A helical minibinder against a putative pre-16S rRNA nuclease

The target, a putative pre-16S rRNA nuclease from Bacteroidota, had this sequence: MAKIIGIDYGTRRCGIAETDDLQIIASALTTVPTNEIFKFLDDYCAKNSVEAAVIGLPVRMSGELNEVEEDILKFIKKFSNKHPKIRIERINEAFTSKLAMQTMIQSGANKKKRREKGNLDKISATLILQQYLENQRNILRNERR

The starting binder, 85 residues long, had this sequence: DEEEAFELFEFYARFVLPKNRALLTIIEAEGGLEEALRHLKNNVEFIIEVLEELGKDPSFSESFKELLKQYLELQKLVREYEEAQ

Predicted starting complex, target first:
């Protein structure tokens, strides 16, 4: 069975999540520096069968897209060129959960908790991926009536 | 807001708890699902690690303690299955 990966793309770091082989659970995988994201993904996709990559769509509180979205679109273009068989999916981050968590981490984190902040980056990617899995499950349920 | 982050993580951990349990049930029934077992073990360990760190806050709620207790019980079941292999 193929895996689905989740990516919380950031300007400095990317959080990465993966599903199990049955696509039931999204789990945290790692956090990588953004300038190393392609090396990580190339190695990962060489070792794993990947069906899709789910990437957050960052929305400001005003409803406008975050400036990081331009970087995300460039990433998606390059990633799709390198891995044309992997489907790209976007999850709208208009749900305040991810934004609230990121704001909290950034405003409350101190330097001695840097390792713990890396863990929370992975949680963000996990939430994005788990939301996607739940959305897919709800669509199938609604289609069955 | 620090309380929102705690609530958000608590929501995540509660949301995936039944999914983690379901995955263990499938692993126990099928056998030979080594990657799924690795994935489940790592997810449960990660959640426990974060819950324990958040639990150092003296405002740690009773429902938060109960959630951690449920994950610790699940981790025990995963280890027992793993040792039986």
């Amino acid at each position: 069975m193929a895996k689905i990966i989740g990516i919380d793309y950031g300007t400095r770091r990317c959080g990465i999540a993966e599903t199990d082989d049955l696509q039931i659970i999204a789990s945290a995988l790692t956090t990588v520096p953004t300038n190393e994201i392609f090396k990580f993904l190339d190695d990962y996709c060489a070792k794993n069968s990947v069906e899709a990559a789910v990437i957050g769509l960052p929305v400001r509180m005003s409803g406008e897209l975050n400036e990081v979205e331009e970087d995300i679109l460039k990433f998606i273009k390059k990633f799709s060129n390198k891995h044309p068989k992997i489907r790209i999916e976007r999850i709208n981050e208009a749900f305040t959960s991810k934004l609230a968590m990121q704001t909290m981490i950034q405003s409350g984190a101190n330097k001695k908790k840097r390792r713990e902040k890396g863990n929370l980056d992975k949680i963000s990617a996990t939430l994005i991926l788990q939301q996607y899995l739940e959305n897919q499950r709800n669509i199938l349920r609604n289609e069955r009536r | 807001d620090e309380e929102e982050a705690f609530e958000l993580f608590e929501f995540y951990a509660r949301f995936v708890l039944p999914k983690n349990r379901a995955l263990l049930t499938i692993i126990e029934a099928e056998g030979g699902l080594e990657e799924a077992l690795r994935h489940l073990k790592n997810n449960v360990e990660f959640i426990i690690e974060v819950l324990e760190e958040l639990g150092k806050d003296p405002s740690f709620s009773e429902s938060f303690k109960e959630l951690l207790k449920q994950y610790l019980e699940l981790q025990k079941l995963v280890r027992e299955y793993e040792e039986a292999q």

The site combined a helical face of the target, including Met104, Ile123, Leu127, Gln130 and Glu134, with a strand and loop region containing Lys3 and the stretch from Glu18 to Ala28. The binder's first helix lay mainly along the helical face, and its second ran from the strands across to Ile123. Every structure and outcome described here was computed, and none was measured.

The first variant carried E35Y, in the second helix. The binder's Glu35 had formed a salt bridge with the target's Lys3, touched Asp21 and sat near the like charge of Glu18. The edit was predicted to weaken binding, and the starting design remained the current lead. The variant could not be placed with confidence, but a neutral ring cannot keep the salt bridge, which probably mattered more than the nearby repulsion.

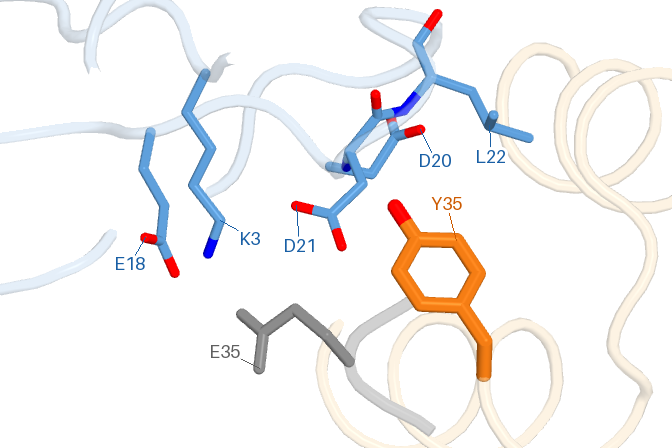
E35Y is overlaid on the earlier pose near Lys3, Glu18 and Asp21, with the old side chain gray, the new one orange and target residues blue. Dashes in these pictures mark polar contacts in a single prediction; the text follows the consensus of the predictions, so the two can differ.

Next came E2R+H39M. Glu2, at the start of the first helix, had rested on the target's Met104. His39, in the second, had lain against Glu18, Thr19 and Asp20 while hydrogen bonding to Ser27 and the backbone of Ile25. The pair underperformed in silico and was dropped. No reliable pose emerged. Methionine cannot reproduce histidine's hydrogen bonds, a plausible cost, although either edit could have been responsible.

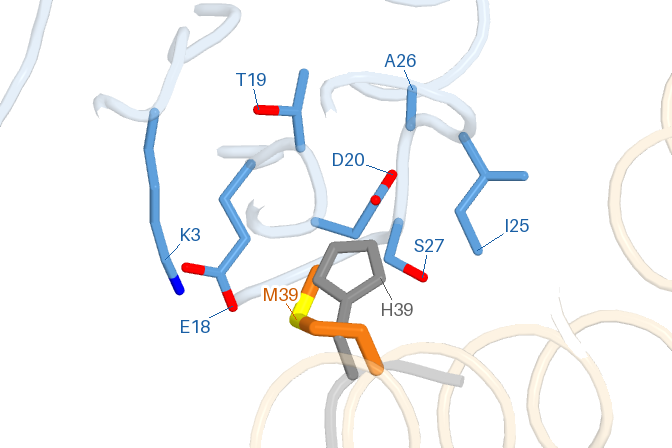
H39M is shown with the target's Glu18, Asp20, Ile25 and Ser27.

E53L replaced an acid in the second helix that had pressed against the target's similarly charged Glu116. It was predicted to diminish binding and was not kept. The binder's position became uncertain, and the earlier contacts do not explain why removing an apparent repulsion should hurt.

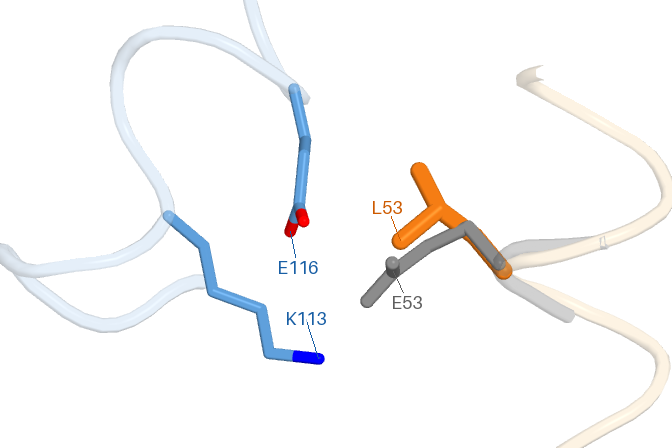
E53L is overlaid on the earlier pose beside the target's Lys113 and Glu116.

F15I altered the first helix, where Phe15 had leaned on the target's Glu134. This edit was predicted to strengthen binding greatly, and the variant became the current lead. Ile15 touched the same glutamate, while the binder's Glu49 lost a hydrogen bond to Asn119 and its Val50 lost contact with Ile123. A compact aliphatic group may have fitted here more easily than a ring, but the contacts alone do not account for so large a gain.

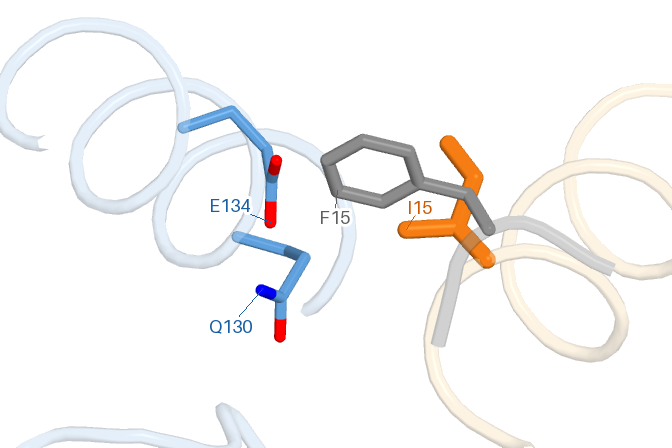
F15I is shown with the target's Gln130 and Glu134.

In the background of E2D+H39F, Glu2 had lain against the target's Leu120, and His39 had been hydrogen bonded to Ser27 and the backbones of Asp20 and Ile25. The variant underperformed badly in silico, leaving the current lead in place. The prediction settled on no trustworthy arrangement. Phenylalanine offers a ring without histidine's polar nitrogens, which may have left those partners unsatisfied, though the shorter acid at position 2 could also have contributed.

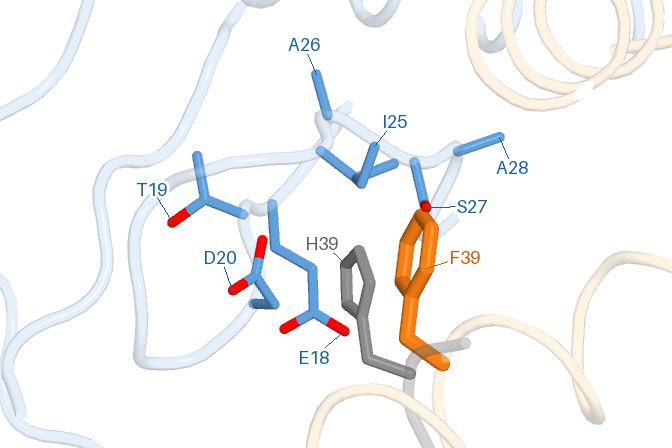
H39F is overlaid on the earlier pose among the target's Asp20, Ile25 and Ser27.

A5G+K19R changed two residues of the first helix. Ala5 had only grazed the target's Leu120, Ile123 and Leu127, while Lys19 had touched Ile24 and Ile25 and formed a salt bridge with Glu134, close to the positive Arg137. The combination was predicted to boost binding, and both edits entered the current lead. Gly5 made no lasting contact. Arg19 kept the salt bridge and the contact with Ile25, and now lay against Arg137. Flat guanidinium groups can stack despite their shared charge, which may have helped, but neither edit was tested alone.

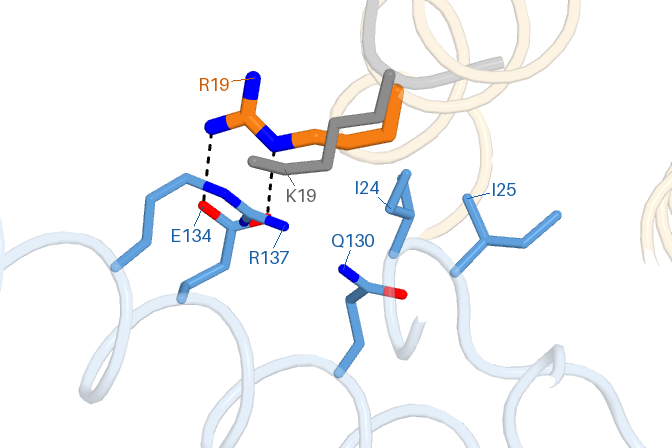
K19R is shown with the target's Ile24, Ile25, Glu134 and Arg137.

Y12F+A22E also fell in the first helix. Tyr12 had contacted the target's Thr126 and Leu127 and hydrogen bonded to the backbone of Ala26, whereas Ala22 had no regular partner. The variant outperformed the current lead in silico and replaced it. Phe12 stayed on Leu127, and Glu22 met Ile24 and formed a salt bridge with Arg137. The binder shifted, bringing its Phe11 onto Leu127, Gln130 and Gln131, while its Phe9 left Ile123 and its His39 lost the bond to Asp20. The new charge pair and aromatic packing probably outweighed these losses, although the credit cannot be divided between the edits.

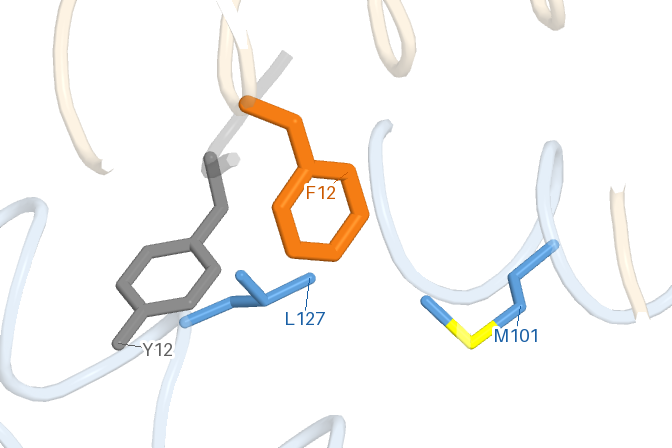
Y12F is shown near the target's Met101 and Leu127, with the old binder overlaid on the new pose.

H39F was then tried alone. In the shifted pose, His39 had hydrogen bonded to the target's Lys3 and Ser27 and rested against Glu18 and Asp20. The edit was predicted to weaken binding severely and was discarded. No dependable pose was found. With this position isolated, the result suggested that its charged and hydroxyl-bearing surroundings needed a hydrogen-bonding partner, which a nonpolar ring could not be.

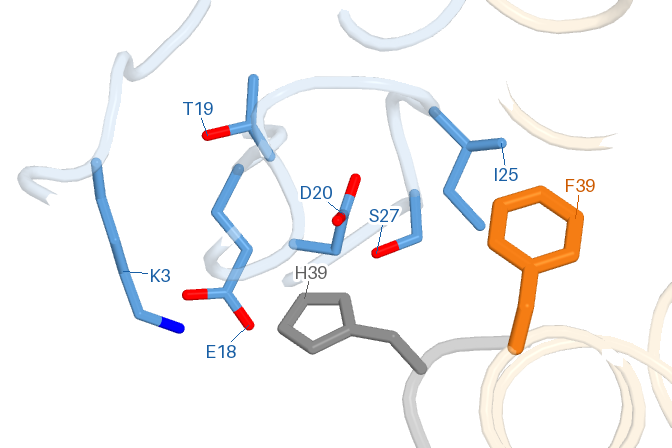
H39F is overlaid on the earlier pose with the target's Lys3, Glu18, Asp20 and Ser27.

V16R replaced a first-helix valine that had just brushed the target's Gln130. Predicted binding was sharply diminished, so the current lead stood. Arg16 hydrogen bonded to the backbone of Ala26 and the binder's Asn43 gained a bond to Ser27, but Phe11 lost contact with Gln131. Accommodating a long, charged side chain in the midst of the interface may have cost more than the new bonds repaid.

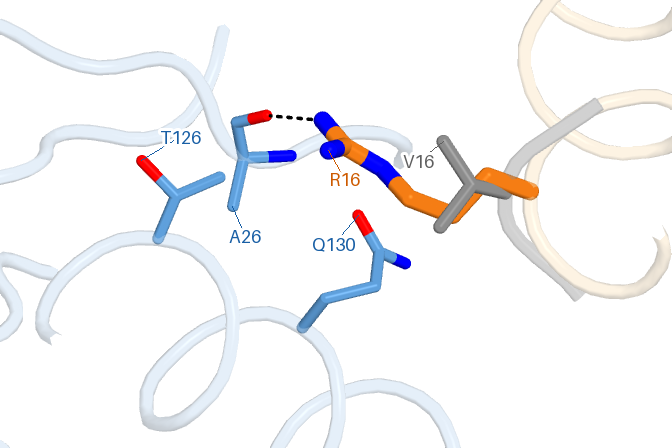
V16R is shown with the target's Ala26, Thr126 and Gln130.

V16Q+H39F changed the same valine beside the target's Gln130, together with the histidine bonded to Lys3 and Ser27. It underperformed by a wide margin in silico and was set aside. Gln16 hydrogen bonded to Gln130 and the Ala26 backbone, and Phe39 nestled against Glu18, Asp20, Ser27 and their neighbors without hydrogen bonding. The binder moved, its Phe6 and Phe9 reaching Met104 and Met101 as Phe11 lost all its partners. The severe result for H39F alone suggested that this edit could explain much of the decline.

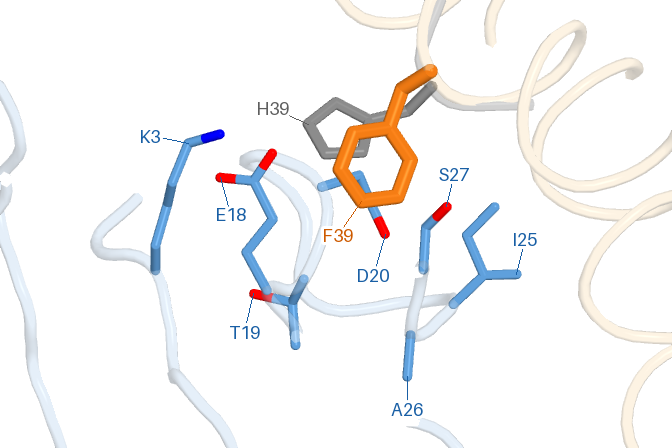
H39F is shown among the target's Glu18, Asp20, Ile25 and Ser27.

D57M lay in a binder loop, where Asp57 had skimmed the target's Met104 and Ser107. Predicted binding was essentially unchanged, and the edit was not adopted. Met57 settled against Met104, a reasonable hydrophobic pairing, but perhaps one too peripheral to matter.

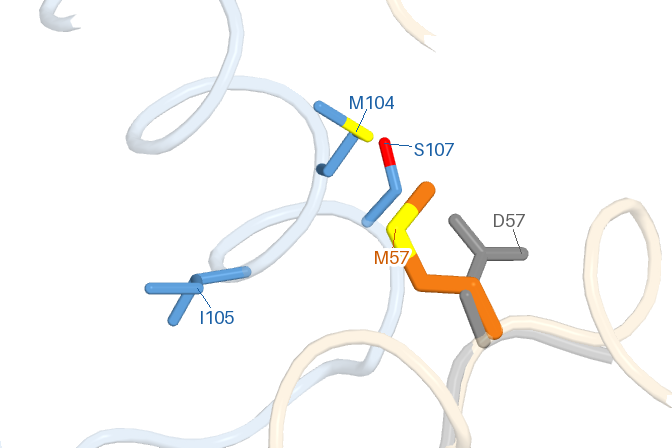
D57M is shown with the target's Met104, Ile105 and Ser107.

F11R+N42K involved both helices. Phe11 had covered the target's Leu127, Gln130 and Gln131, while Asn42 had made no consistent contact. The pair was predicted to weaken binding and was not carried forward. Arg11 found no stable partner, and Lys42 only grazed Ala28 and Leu29. The pose shifted, placing the binder's Phe12 and Val16 on Gln130. Loss of the aromatic cover seemed the likelier cause, although the edits were not separated.

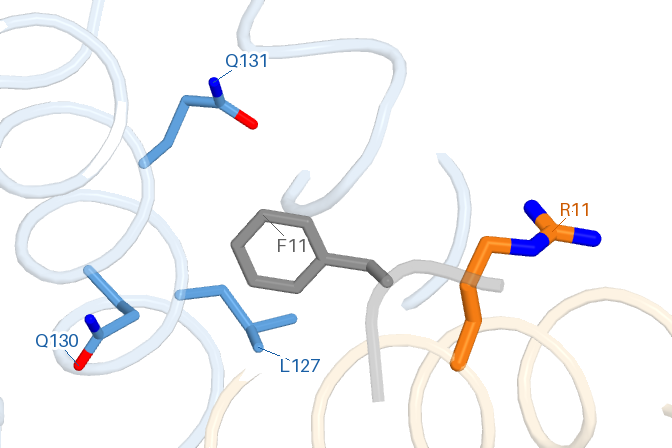
F11R is shown with the target's Leu127, Gln130 and Gln131.

E2I+V16Q replaced Glu2, by now without a steady target partner, and Val16, at the fringe of the target's Gln130. The variant underperformed the current lead in silico and was dropped. Ile2 lightly touched Thr103 and Met104, and Gln16 again bonded to Gln130 and the Ala26 backbone. As the binder shifted, its Phe6 reached Met104 and its Phe12 reached Thr126, but Phe11 left both glutamines and Asn43 lost its bond to Ala26. Gln16 may simply have displaced existing interactions, though a role for Ile2 could not be excluded.

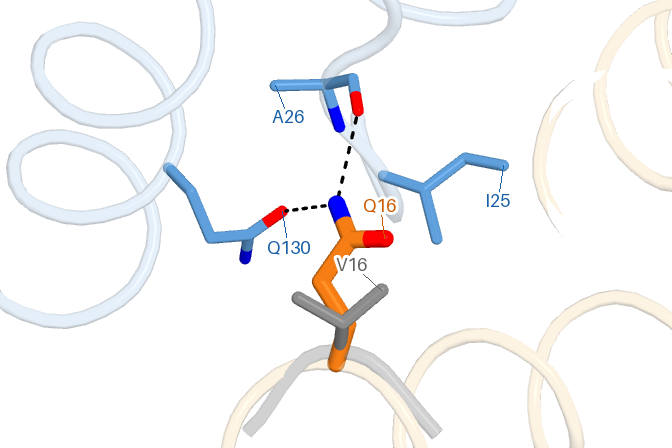
V16Q is shown with the target's Ile25, Ala26 and Gln130.

L8A shortened a first-helix leucine that had packed against the target's Ser97 and Met101. It was predicted to diminish binding, and the leucine was retained. Ala8 no longer held any contact, and the binder moved so that Phe12 and Val16 met Gln130 while Phe11 came away from the target. The leucine's bulk had probably both buried hydrophobic surface and steadied the helix's position.

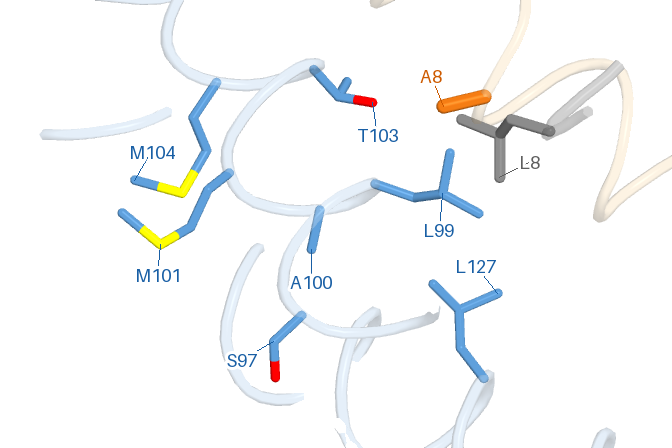
L8A is shown with the target's Ser97, Met101, Met104 and Leu127.

F11R+E53D changed the ring lying on the target's Leu127, Gln130 and Gln131, along with Glu53, which had no persistent contact in this pose. Binding was predicted to weaken greatly, and neither edit was kept. Arg11 again lacked a partner, and Asp53 scarcely reached Asn110. The shifted binder gained contacts with Met101 and Gln130, but its Asn20, Asn43 and Phe46 came off Ile25, Ser27 and Ala28, respectively. Aspartate's poor fit to helices may have compounded the loss of the ring.

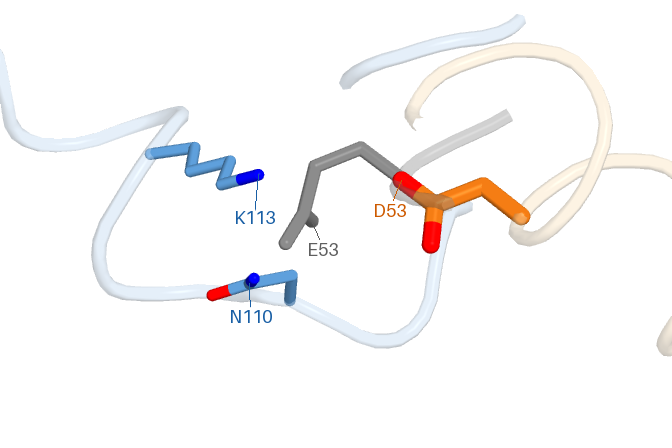
E53D is shown with the target's Asn110 and Lys113.

D1S changed the binder's first residue, which had no sustained contact with the target. The variant performed about as well as the current lead in silico and did not replace it. Ser1 was equally unengaged, as might be expected at a free chain end.

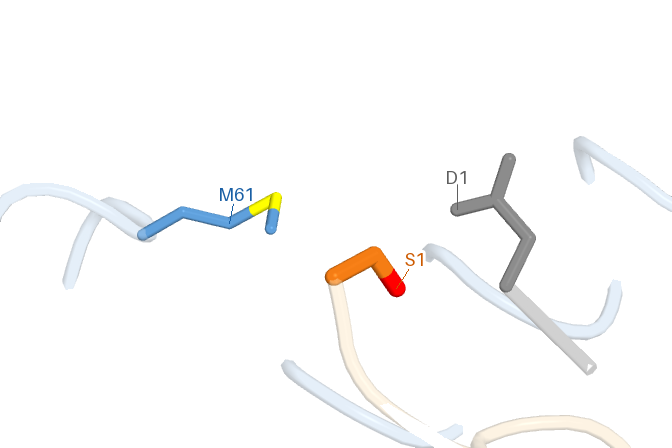
D1S is shown near the target's Met61, with the old binder overlaid on the new pose.

The best design overall carried A5G+Y12F+F15I+K19R+A22E, all in the first helix. It far outperformed the starting design in silico, and its interface was predicted with confidence.

Its sequence was: DEEEGFELFEFFARIVLPRNRELLTIIEAEGGLEEALRHLKNNVEFIIEVLEELGKDPSFSESFKELLKQYLELQKLVREYEEAQ

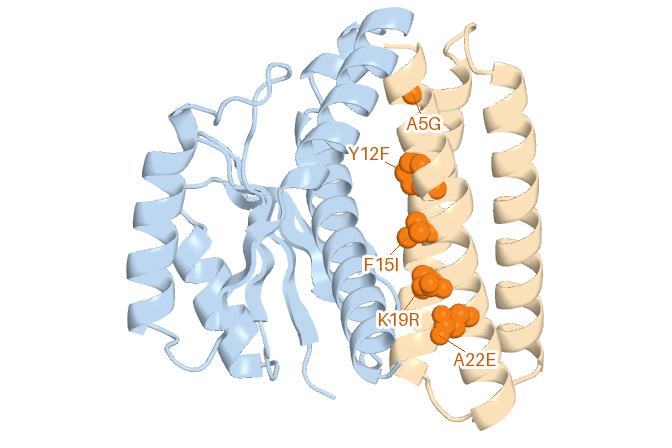
The final complex is shown with the target pale blue, the binder pale orange and the side chains that differ from the start as orange spheres.

On the target's helical face, the predictions favored hydrophobic binder residues: Leu8 against Met101, Phe11 and Phe12 over Leu127, and isoleucine rather than phenylalanine at position 15, beside Glu134. Phe46 and Val50 covered Ile123, though neither was varied. Complementary charges flanked this packing, with the binder's Arg19 and Glu22 paired to the target's Glu134 and Arg137, each introduced alongside another edit, and the binder's Glu35 paired to Lys3. The polar strand region favored His39, hydrogen bonded to Lys3 and Ser27. The predictions argued against nonpolar replacements at position 39, losing the acid at 35, trimming Leu8, putting arginine in place of Phe11, and long polar side chains at 16, even when these added hydrogen bonds. Both variants that changed Glu53 also fared worse, for unclear reasons, while the edits at positions 1 and 57 made little predicted difference.